# A nanobody against a putative sulfurtransferase

The target is a putative sulfurtransferase from Hyphomicrobiales, or possibly one domain of it: MLIRLTYISTFNANITEADIDELTGKAAEFNKRHGISGILAVEGERVCQILEGPRPEVQTLFESIRRDPRHSGIVELDVSEIDQPHFEAWGMVRRPMVDIVTLAFSL

The starting binder is a nanobody: EVQLVESGGGVVQPGGSLRLSCAASGFTPDFLVEYWYRQAAGIERELIARIFFNGNAKYVDSVKGRFTISRDNSENTMYLQMNSLRAEDTGLYYCAKVQLDSDGTIFLKIWGQGTLVTVSS

In silico complex, binder last:
């Protein structure tokens, strides 16, 4: 069973661009191994992520994200069952949060 | 602090219609996403519909085509029009809203208290 999960959150004020680049490189490798695709959108300190993959893998990843002290104010926006992924891989973009939430609600 | 109040629940026969309202009170007018959930007895609360601030709406398959979510920004009220009601639609219906806090710093999800819908012959 594949799902798409969308959440939004806020990075801690001391997170740097280098920290984000390092995080996204490690996340891309991890997500590829676990069959997870999607997008991490960053705008200033705000984050919106769309995760697609097998329900157990996505749920486990999201619980790990909830416990991560590098951000706060985590809110799950949507969870949907899907037939196939929209994204072929996982990656980071620098886009306005409204654009990514709009995309999530278009899929 | 924002408070959400649902209304419009009641008893209706199968095939009937109801319109639920979710009125927001307090200082904060804007939202990111608004939701309708329902909870049948002995079951976890389930999402049934949501509306994004630009008017885009999504529905779960079980209500698609029968329920319509909408919003009146002038009254800061969200609606759920429920048509062709079935016995399995019986439950407590909640609205929820995601918005930034008063400082504009973190996101909050705010819940209403629920309104009861009973579909019975």
């Amino acid at each position: 069973m594949l799902i798409r999960l969308t959440y939004i959150s806020t990075f801690n004020a001391n997170i740097t661009e280098a920290d984000i680049d390092e995080l996204t490189g490690k996340a891309a490798e991890f997500n590829k191994r676990h069959g997870i695709s999607g997008i991490l959108a960053v705008e200033g300190e705000r984050v919106c992520q769309i995760l697609e993959g097998p329900r157990p893998e996505v749920q486990t990843l999201f619980e790990s994200i909830r416990r991560d002290p590098r951000h706060s104010g985590i809110v799950e926006l949507d969870v949907s069952e899907i037939d196939q992924p929209h994204f072929e891989a996982w990656g980071m973009v620098r886009r306005p949060m409204v654009d990514i939430v709009t995309l999530a609600f278009s899929l | 602090e924002v408070q959400l109040v649902e209304s419009g629940g009641g008893v209706v026969q199968p095939g009937g219609s109801l319109r639920l309202s979710c009125a927001a009170s307090g200082f904060t007018p804007d939202f990111l996403v608004e939701y309708w959930y329902r909870q049948a007895a002995g079951i976890e609360r389930e999402l049934i519909a949501r509306i994004f601030f630009n008017g885009n709406a999504k529905y779960v398959d079980s209500v698609k085509g029968r329920f319509t979510i909408s919003r009146d920004n002038s009254e800061n009220t969200m609606y759920l029009q429920m048509n062709s009601l079935r016995a399995e639609d019986t439950g407590l219906y909640y609205c929820a809203k995601v918005q930034l806090d008063s400082d504009g710093t973190i996101f909050l999800k705010i819940w209403g208290q629920g309104t009861l819908v009973t579909v019975s012959s």

The site combines target strand residues Ile8, Arg46 and Val75 to Glu81 with a helical surface bearing Val101 and Phe105. The binder approaches it with three loops, CDR1, CDR2 and CDR3. Numbering is sequential along each chain and follows no antibody scheme.

All structures and changes in binding described here are computed, with none measured in the laboratory. Each variant is built on and compared with the working design, the best so far.

## P29G and V33A

In the binder's CDR1, Pro29 has no lasting target contact, while Val33 rests against target Phe105. With glycine and alanine in their places, predicted binding is improved, and both replacements are kept.

Ala33 only grazes target Phe105, but binder Phe53 now reaches that ring, and binder Phe52 leaves target Val101 and Thr102. A smaller residue 33 may let its neighbours settle differently, although the glycine could also contribute.

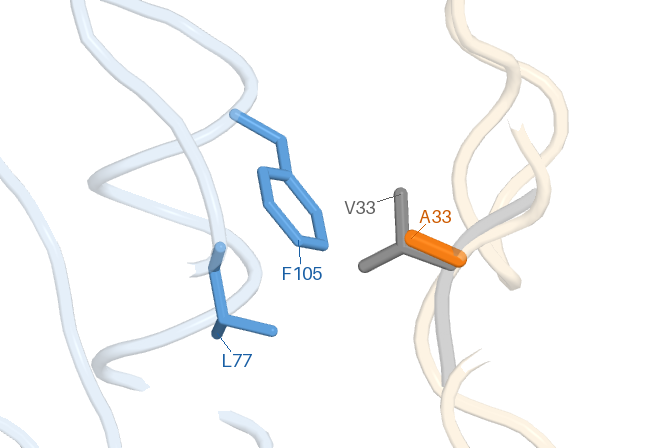
V33A beside target Leu77 and Phe105, with the old side chain gray, the new one orange and target residues blue. Only one of the repeated predictions is pictured each time, with dashes for its possible hydrogen bonds; the text counts only contacts that most of the models share.

## K58I, V98M, L100W and I106S

Binder Lys58, in CDR2, forms a salt bridge with target Asp78. In CDR3, Val98 meets target Val75 and Leu77, while Leu100 and Ile106 brush target Arg46 and Thr10, respectively. Replacing all four brings a large predicted loss.

No reliable binding geometry emerges. Removing the charge partner of target Asp78 is one plausible cause.

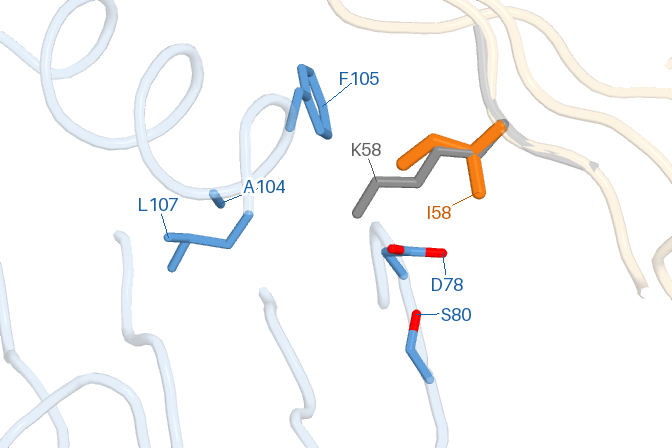
K58I, overlaid on the earlier pose, near target Asp78 and Ser80.

## F53I and V98L

Phe53 in the binder's CDR2 lies across target Val98, Val101, Thr102 and Phe105, and the binder's own Val98 touches target Val75 and Leu77. Predicted binding is essentially unchanged, so the working design stands.

Ile53 retains only target Phe105, and Leu98 only target Leu77. New contacts may compensate, including a hydrogen bond from binder Arg50 to the backbone of target Val79.

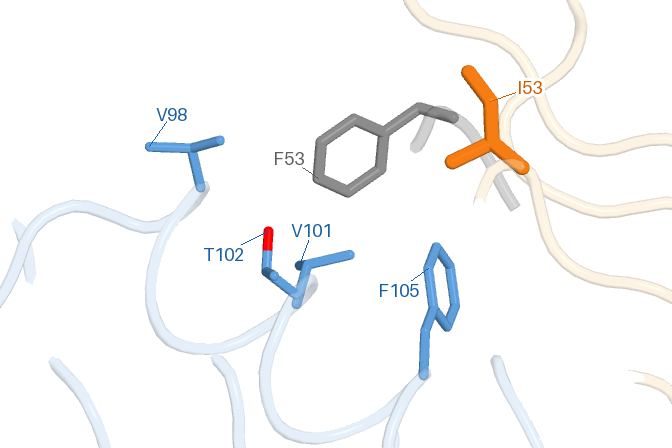
F53I beside target Val98, Val101, Thr102 and Phe105.

## F53I, V98L, I106K and F107Y

The same pair returns with replacements of CDR3 Ile106, which skims target Thr10, and Phe107, which leans on target Ile8. This variant is expected to be a stronger binder and becomes the working design.

Tyr107 spans target Ile8 and Val101, Lys106 has no persistent partner, and binder Asn56 gains a hydrogen bond to the backbone of target Phe105. Since the pair alone was neutral, the gain seems to require I106K, F107Y or both, perhaps because tyrosine links strand and helix.

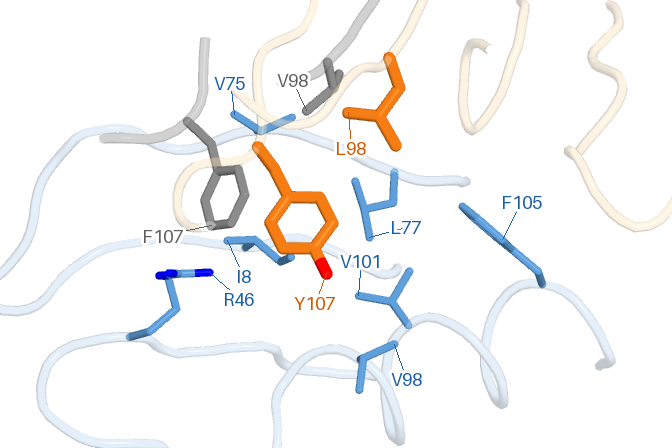
F107Y and V98L among target Ile8, Val75, Leu77 and Val101.

## I53W and Y107V

Binder Ile53 touches target Phe105, and binder Tyr107 covers target Ile8 and Val101. With tryptophan and valine, predicted affinity decreases sharply.

The binder's placement is uncertain. Tryptophan may crowd the helix, or valine may be too short to stand in for the ring.

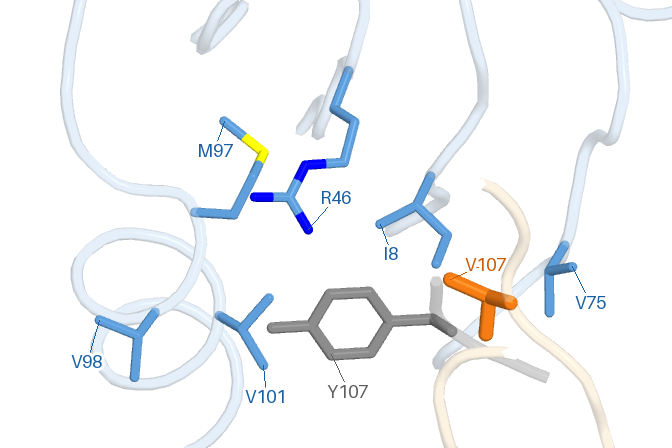
Y107V near target Ile8, Arg46 and Val101.

## Y107P

Here only binder Tyr107, the partner of target Ile8 and Val101, changes. Predicted binding is much weaker.

No dependable complex is modelled, but this single replacement shows that the position is sensitive. Proline removes the aromatic surface and constrains the backbone, and either could unseat CDR3.

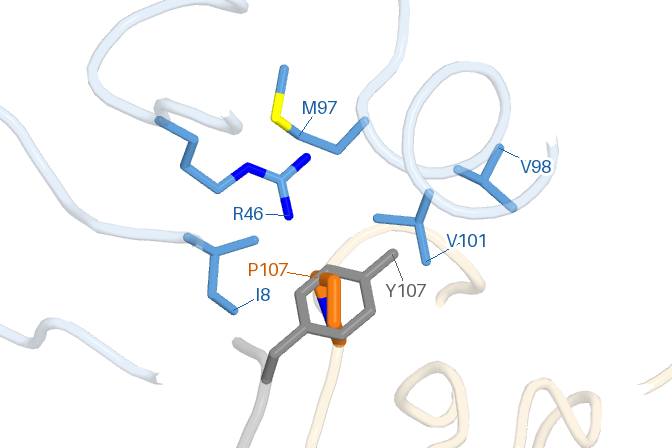
Y107P beside target Ile8, Met97 and Val101.

## G29S, L98T, S102D and Y107F

Binder Gly29 and Ser102 lack stable contacts, Leu98 sits against target Leu77, and Tyr107 against target Ile8 and Val101. The combined replacements give a large predicted loss.

The binder shifts, with Phe107 meeting target Ile8, Ser9 and Arg46 but not Val101. Thr98 still touches target Leu77, though its hydroxyl may suit that nonpolar neighbour poorly.

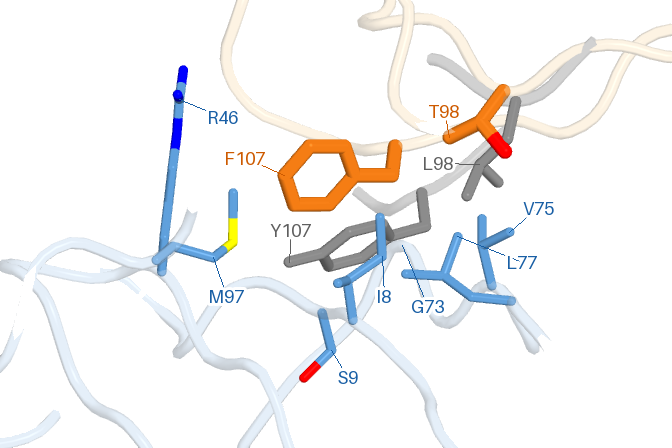
Y107F and L98T near target Ile8, Arg46 and Leu77, with the old binder overlaid on the new pose.

## F52W and N54Y

In CDR2, Phe52 lies against target Asp78 and Phe105, and Asn54 hydrogen-bonds to the latter's backbone. Enlarging both leaves predicted binding greatly reduced.

The modelled arrangement is unreliable. Crowding or loss of the hydrogen bond could be responsible.

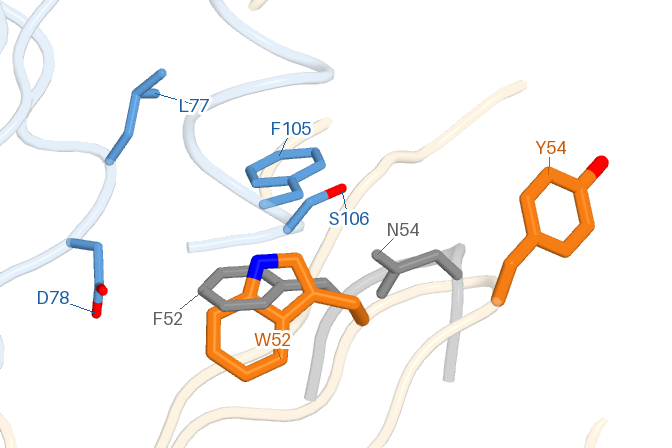
F52W and N54Y, overlaid on the earlier pose, near target Asp78 and Phe105.

## L98I and T105K

Binder Leu98 contacts target Leu77, and binder Thr105 makes a backbone hydrogen bond with target Arg46. This variant is expected to be a weaker binder.

Ile98 reaches target Val75 as well, but binder Tyr35 no longer rests on target Leu77, and the backbone bond of Lys105 goes to target Thr10. Isoleucine branches close to the backbone and may reposition CDR3, though the lysine could also matter.

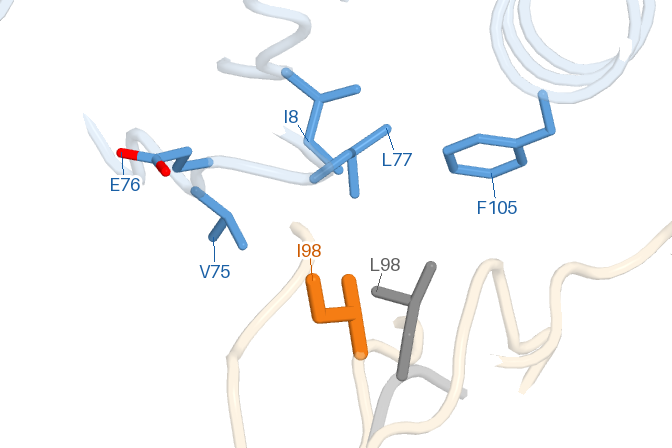
L98I beside target Val75, Glu76 and Leu77.

## Q99R

Gln99 in CDR3 has no sustained contact with the target. With arginine, predicted affinity increases, and the replacement joins the working design.

Arg99 has no steady partner either, and binder Lys58 loses a hydrogen bond to the backbone of target Leu107. The contacts do not explain the gain.

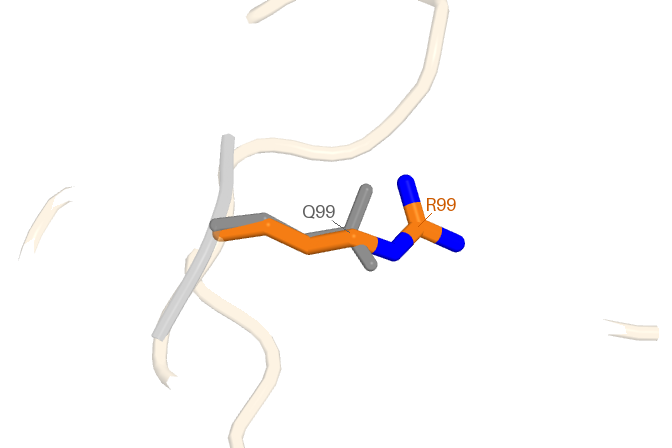
Q99R, with no target residue close enough to be drawn.

## S102D and Y107F

Binder Ser102 makes no lasting contact, whereas binder Tyr107 meets target Ile8 and Val101. After both replacements, predicted binding is far weaker.

Phe107 keeps the same partners, but binder Lys58 loses its hydrogen bond to target Ser80 and approaches the like charge of target Arg4. The cause could be the missing hydroxyl, the added negative charge or both.

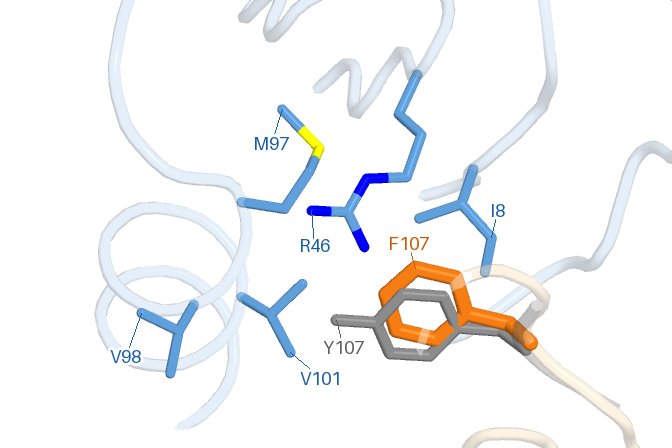
Y107F near target Ile8, Arg46 and Val101.

## A33V and Y107F

In the working design, Ala33 nestles against target Phe105 and Tyr107 bridges target Ile8 and Val101. Restoring both starting residues produces a large predicted loss.

The binder cannot be placed with confidence. Valine may crowd target Phe105, but its effect is inseparable from that of losing the tyrosine hydroxyl.

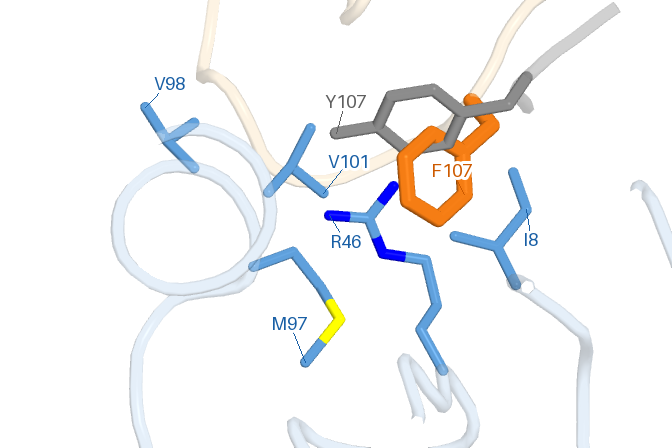
Y107F beside target Ile8, Met97 and Val101.

## A33I and K58L

Binder Ala33 adjoins target Phe105, while binder Lys58 pairs with target Asp78 and hydrogen-bonds to target Ser80. Predicted affinity decreases steeply.

No trustworthy geometry results. Leucine cannot reproduce lysine's polar interactions, and isoleucine may be too bulky at position 33.

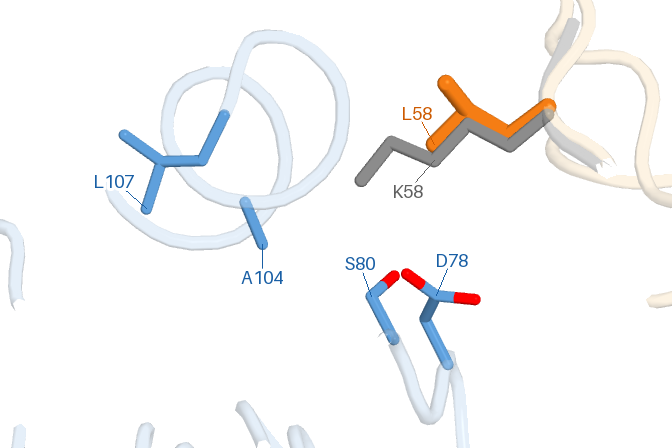
K58L, overlaid on the earlier pose, beside target Asp78 and Ser80.

## L98V

Binder Leu98, which rests on target Leu77, returns to valine. Predicted binding is reduced.

The valine touches target Val75 and Leu77, but binder Ala33 parts from target Phe105 and binder Tyr107 from target Val101. Leucine's shape may seat the binder better against the helix, which would also fit the losses in variants carrying isoleucine or threonine.

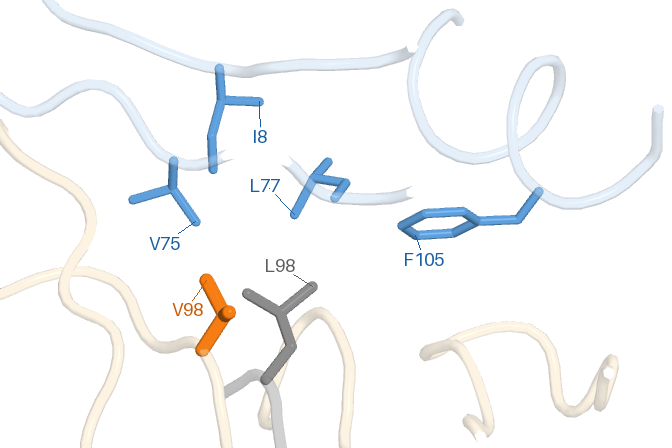
L98V near target Val75, Leu77 and Phe105.

## G29S, N56V, L98V and Y107F

Binder Gly29 has no regular partner, and binder Asn56 bonds to the backbone of target Phe105. In CDR3, Leu98 meets target Leu77, and Tyr107 target Ile8 and Val101. The variant is expected to be a much weaker binder.

Val56 cannot make the side-chain hydrogen bond, Phe107 leaves target Val101, and binder Leu32 and Ala33 withdraw from target Phe105. A looser hold on these helix residues is a likely reason, despite new contacts elsewhere.

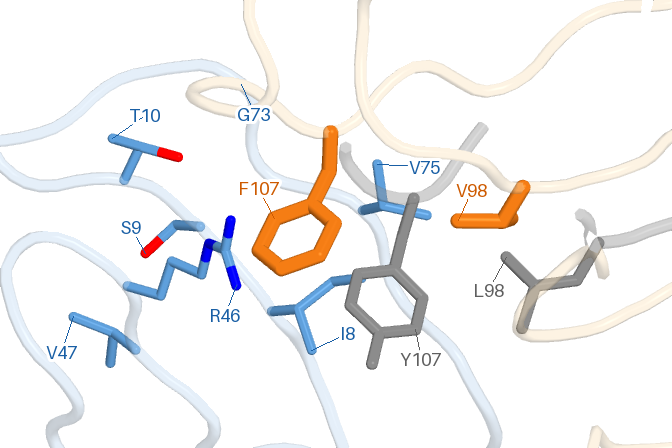
Y107F and L98V among target Ile8, Ser9, Arg46 and Val75.

## A33V, N56I, D101N and Y107F

Binder Ala33 and Asn56 engage target Phe105, binder Asp101 has no stable contact, and binder Tyr107 lies on target Ile8 and Val101. Predicted binding is severely reduced.

The complex is too uncertain to interpret, although losing the Asn56 amide could add to the penalty already seen for A33V with Y107F.

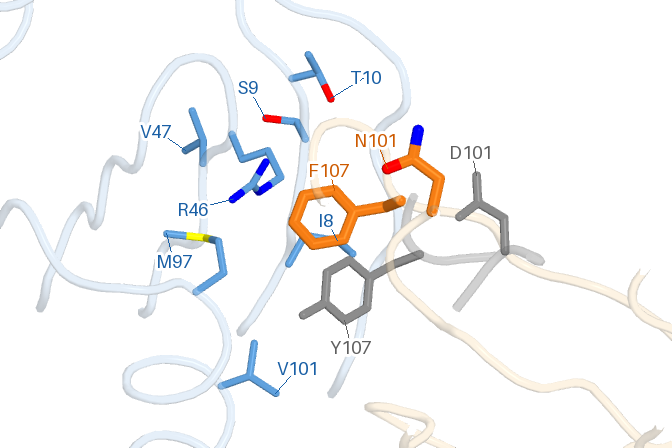
Y107F and D101N near target Ile8, Thr10, Arg46 and Val101.

## K58Q

Binder Lys58, the partner of target Asp78 and Ser80, becomes glutamine. The predicted loss is large.

No convincing placement is found. Glutamine can form hydrogen bonds but is neutral and shorter, which suggests that lysine's charge and reach matter here.

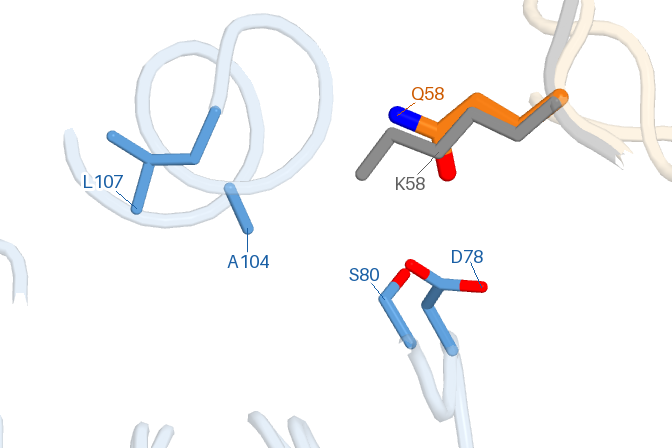
K58Q, overlaid on the earlier pose, near target Asp78 and Ser80.

## I53F

Binder Ile53, next to target Phe105, reverts to phenylalanine. Predicted affinity decreases greatly.

The ring still meets target Phe105, but binder Leu32 no longer does, hinting at competition for space. Because F53I with V98L was neutral earlier, this preference probably depends on the surrounding sequence.

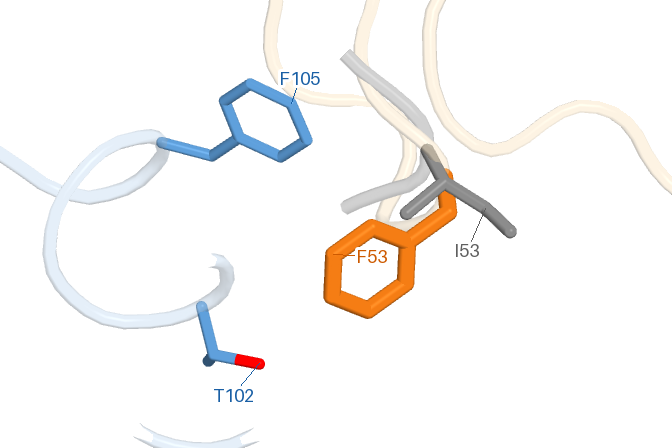
I53F beside target Thr102 and Phe105.

## A33V, I53F, N56V and S102D

Binder Ala33, Ile53 and Asn56 all contact target Phe105, while binder Ser102 has no settled partner. With all four replaced, predicted binding is much weaker.

The new contacts cannot be assigned reliably. I53F alone gave a large loss and may be enough to explain this one.

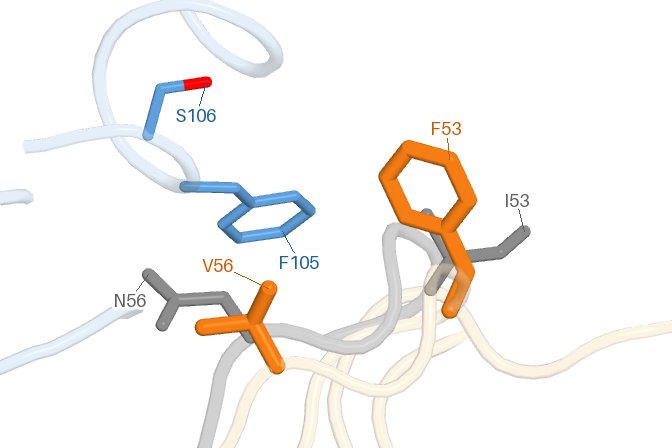
I53F and N56V, overlaid on the earlier pose, near target Phe105 and Ser106.

## The resulting design

The best design is the one reached with Q99R, which also carries P29G, V33A, F53I, V98L, I106K and F107Y. Its interface is modelled with confidence, and its predicted binding is far stronger than at the start.

Its sequence is: EVQLVESGGGVVQPGGSLRLSCAASGFTGDFLAEYWYRQAAGIERELIARIFINGNAKYVDSVKGRFTISRDNSENTMYLQMNSLRAEDTGLYYCAKLRLDSDGTKYLKIWGQGTLVTVSS

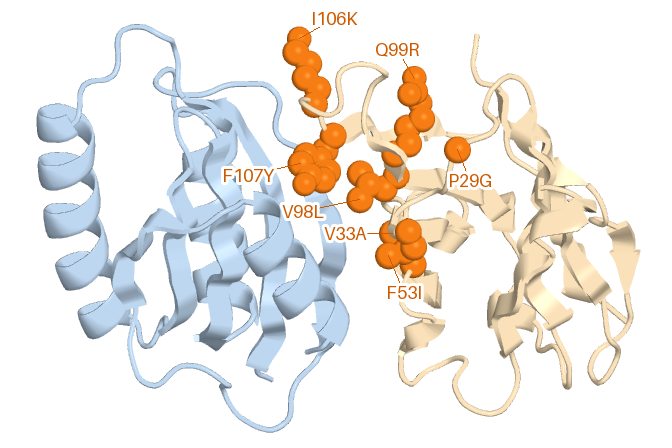
The final complex, with the target pale blue, the binder pale orange and the side chains that differ from the start as orange spheres.

## What the predictions favor

Along the target strand, the predictions favor positive charge. Binder Arg50 and Lys58 both pair with target Asp78 and hydrogen-bond to target Ser80, and even glutamine is a poor substitute for Lys58. Target Leu77 is covered by binder Tyr35 and Leu98, with leucine preferred to valine. The roles of Tyr35 and Arg50 rest on contacts alone, since neither was replaced.

Around target Phe105, the favored binder combines Leu32 and Phe52 with a small Ala33, an aliphatic Ile53 and a hydrogen-bonding Asn56. In CDR3, Tyr107 spans target Ile8 and Val101. Every return to phenylalanine there accompanies a large predicted loss, though none was tested alone. Binder Arg99 is favored without an evident contact.

The predictions argue against neutralizing binder position 58, adding bulk around target Phe105, branching near the backbone at binder position 98, and removing the ring at binder position 107.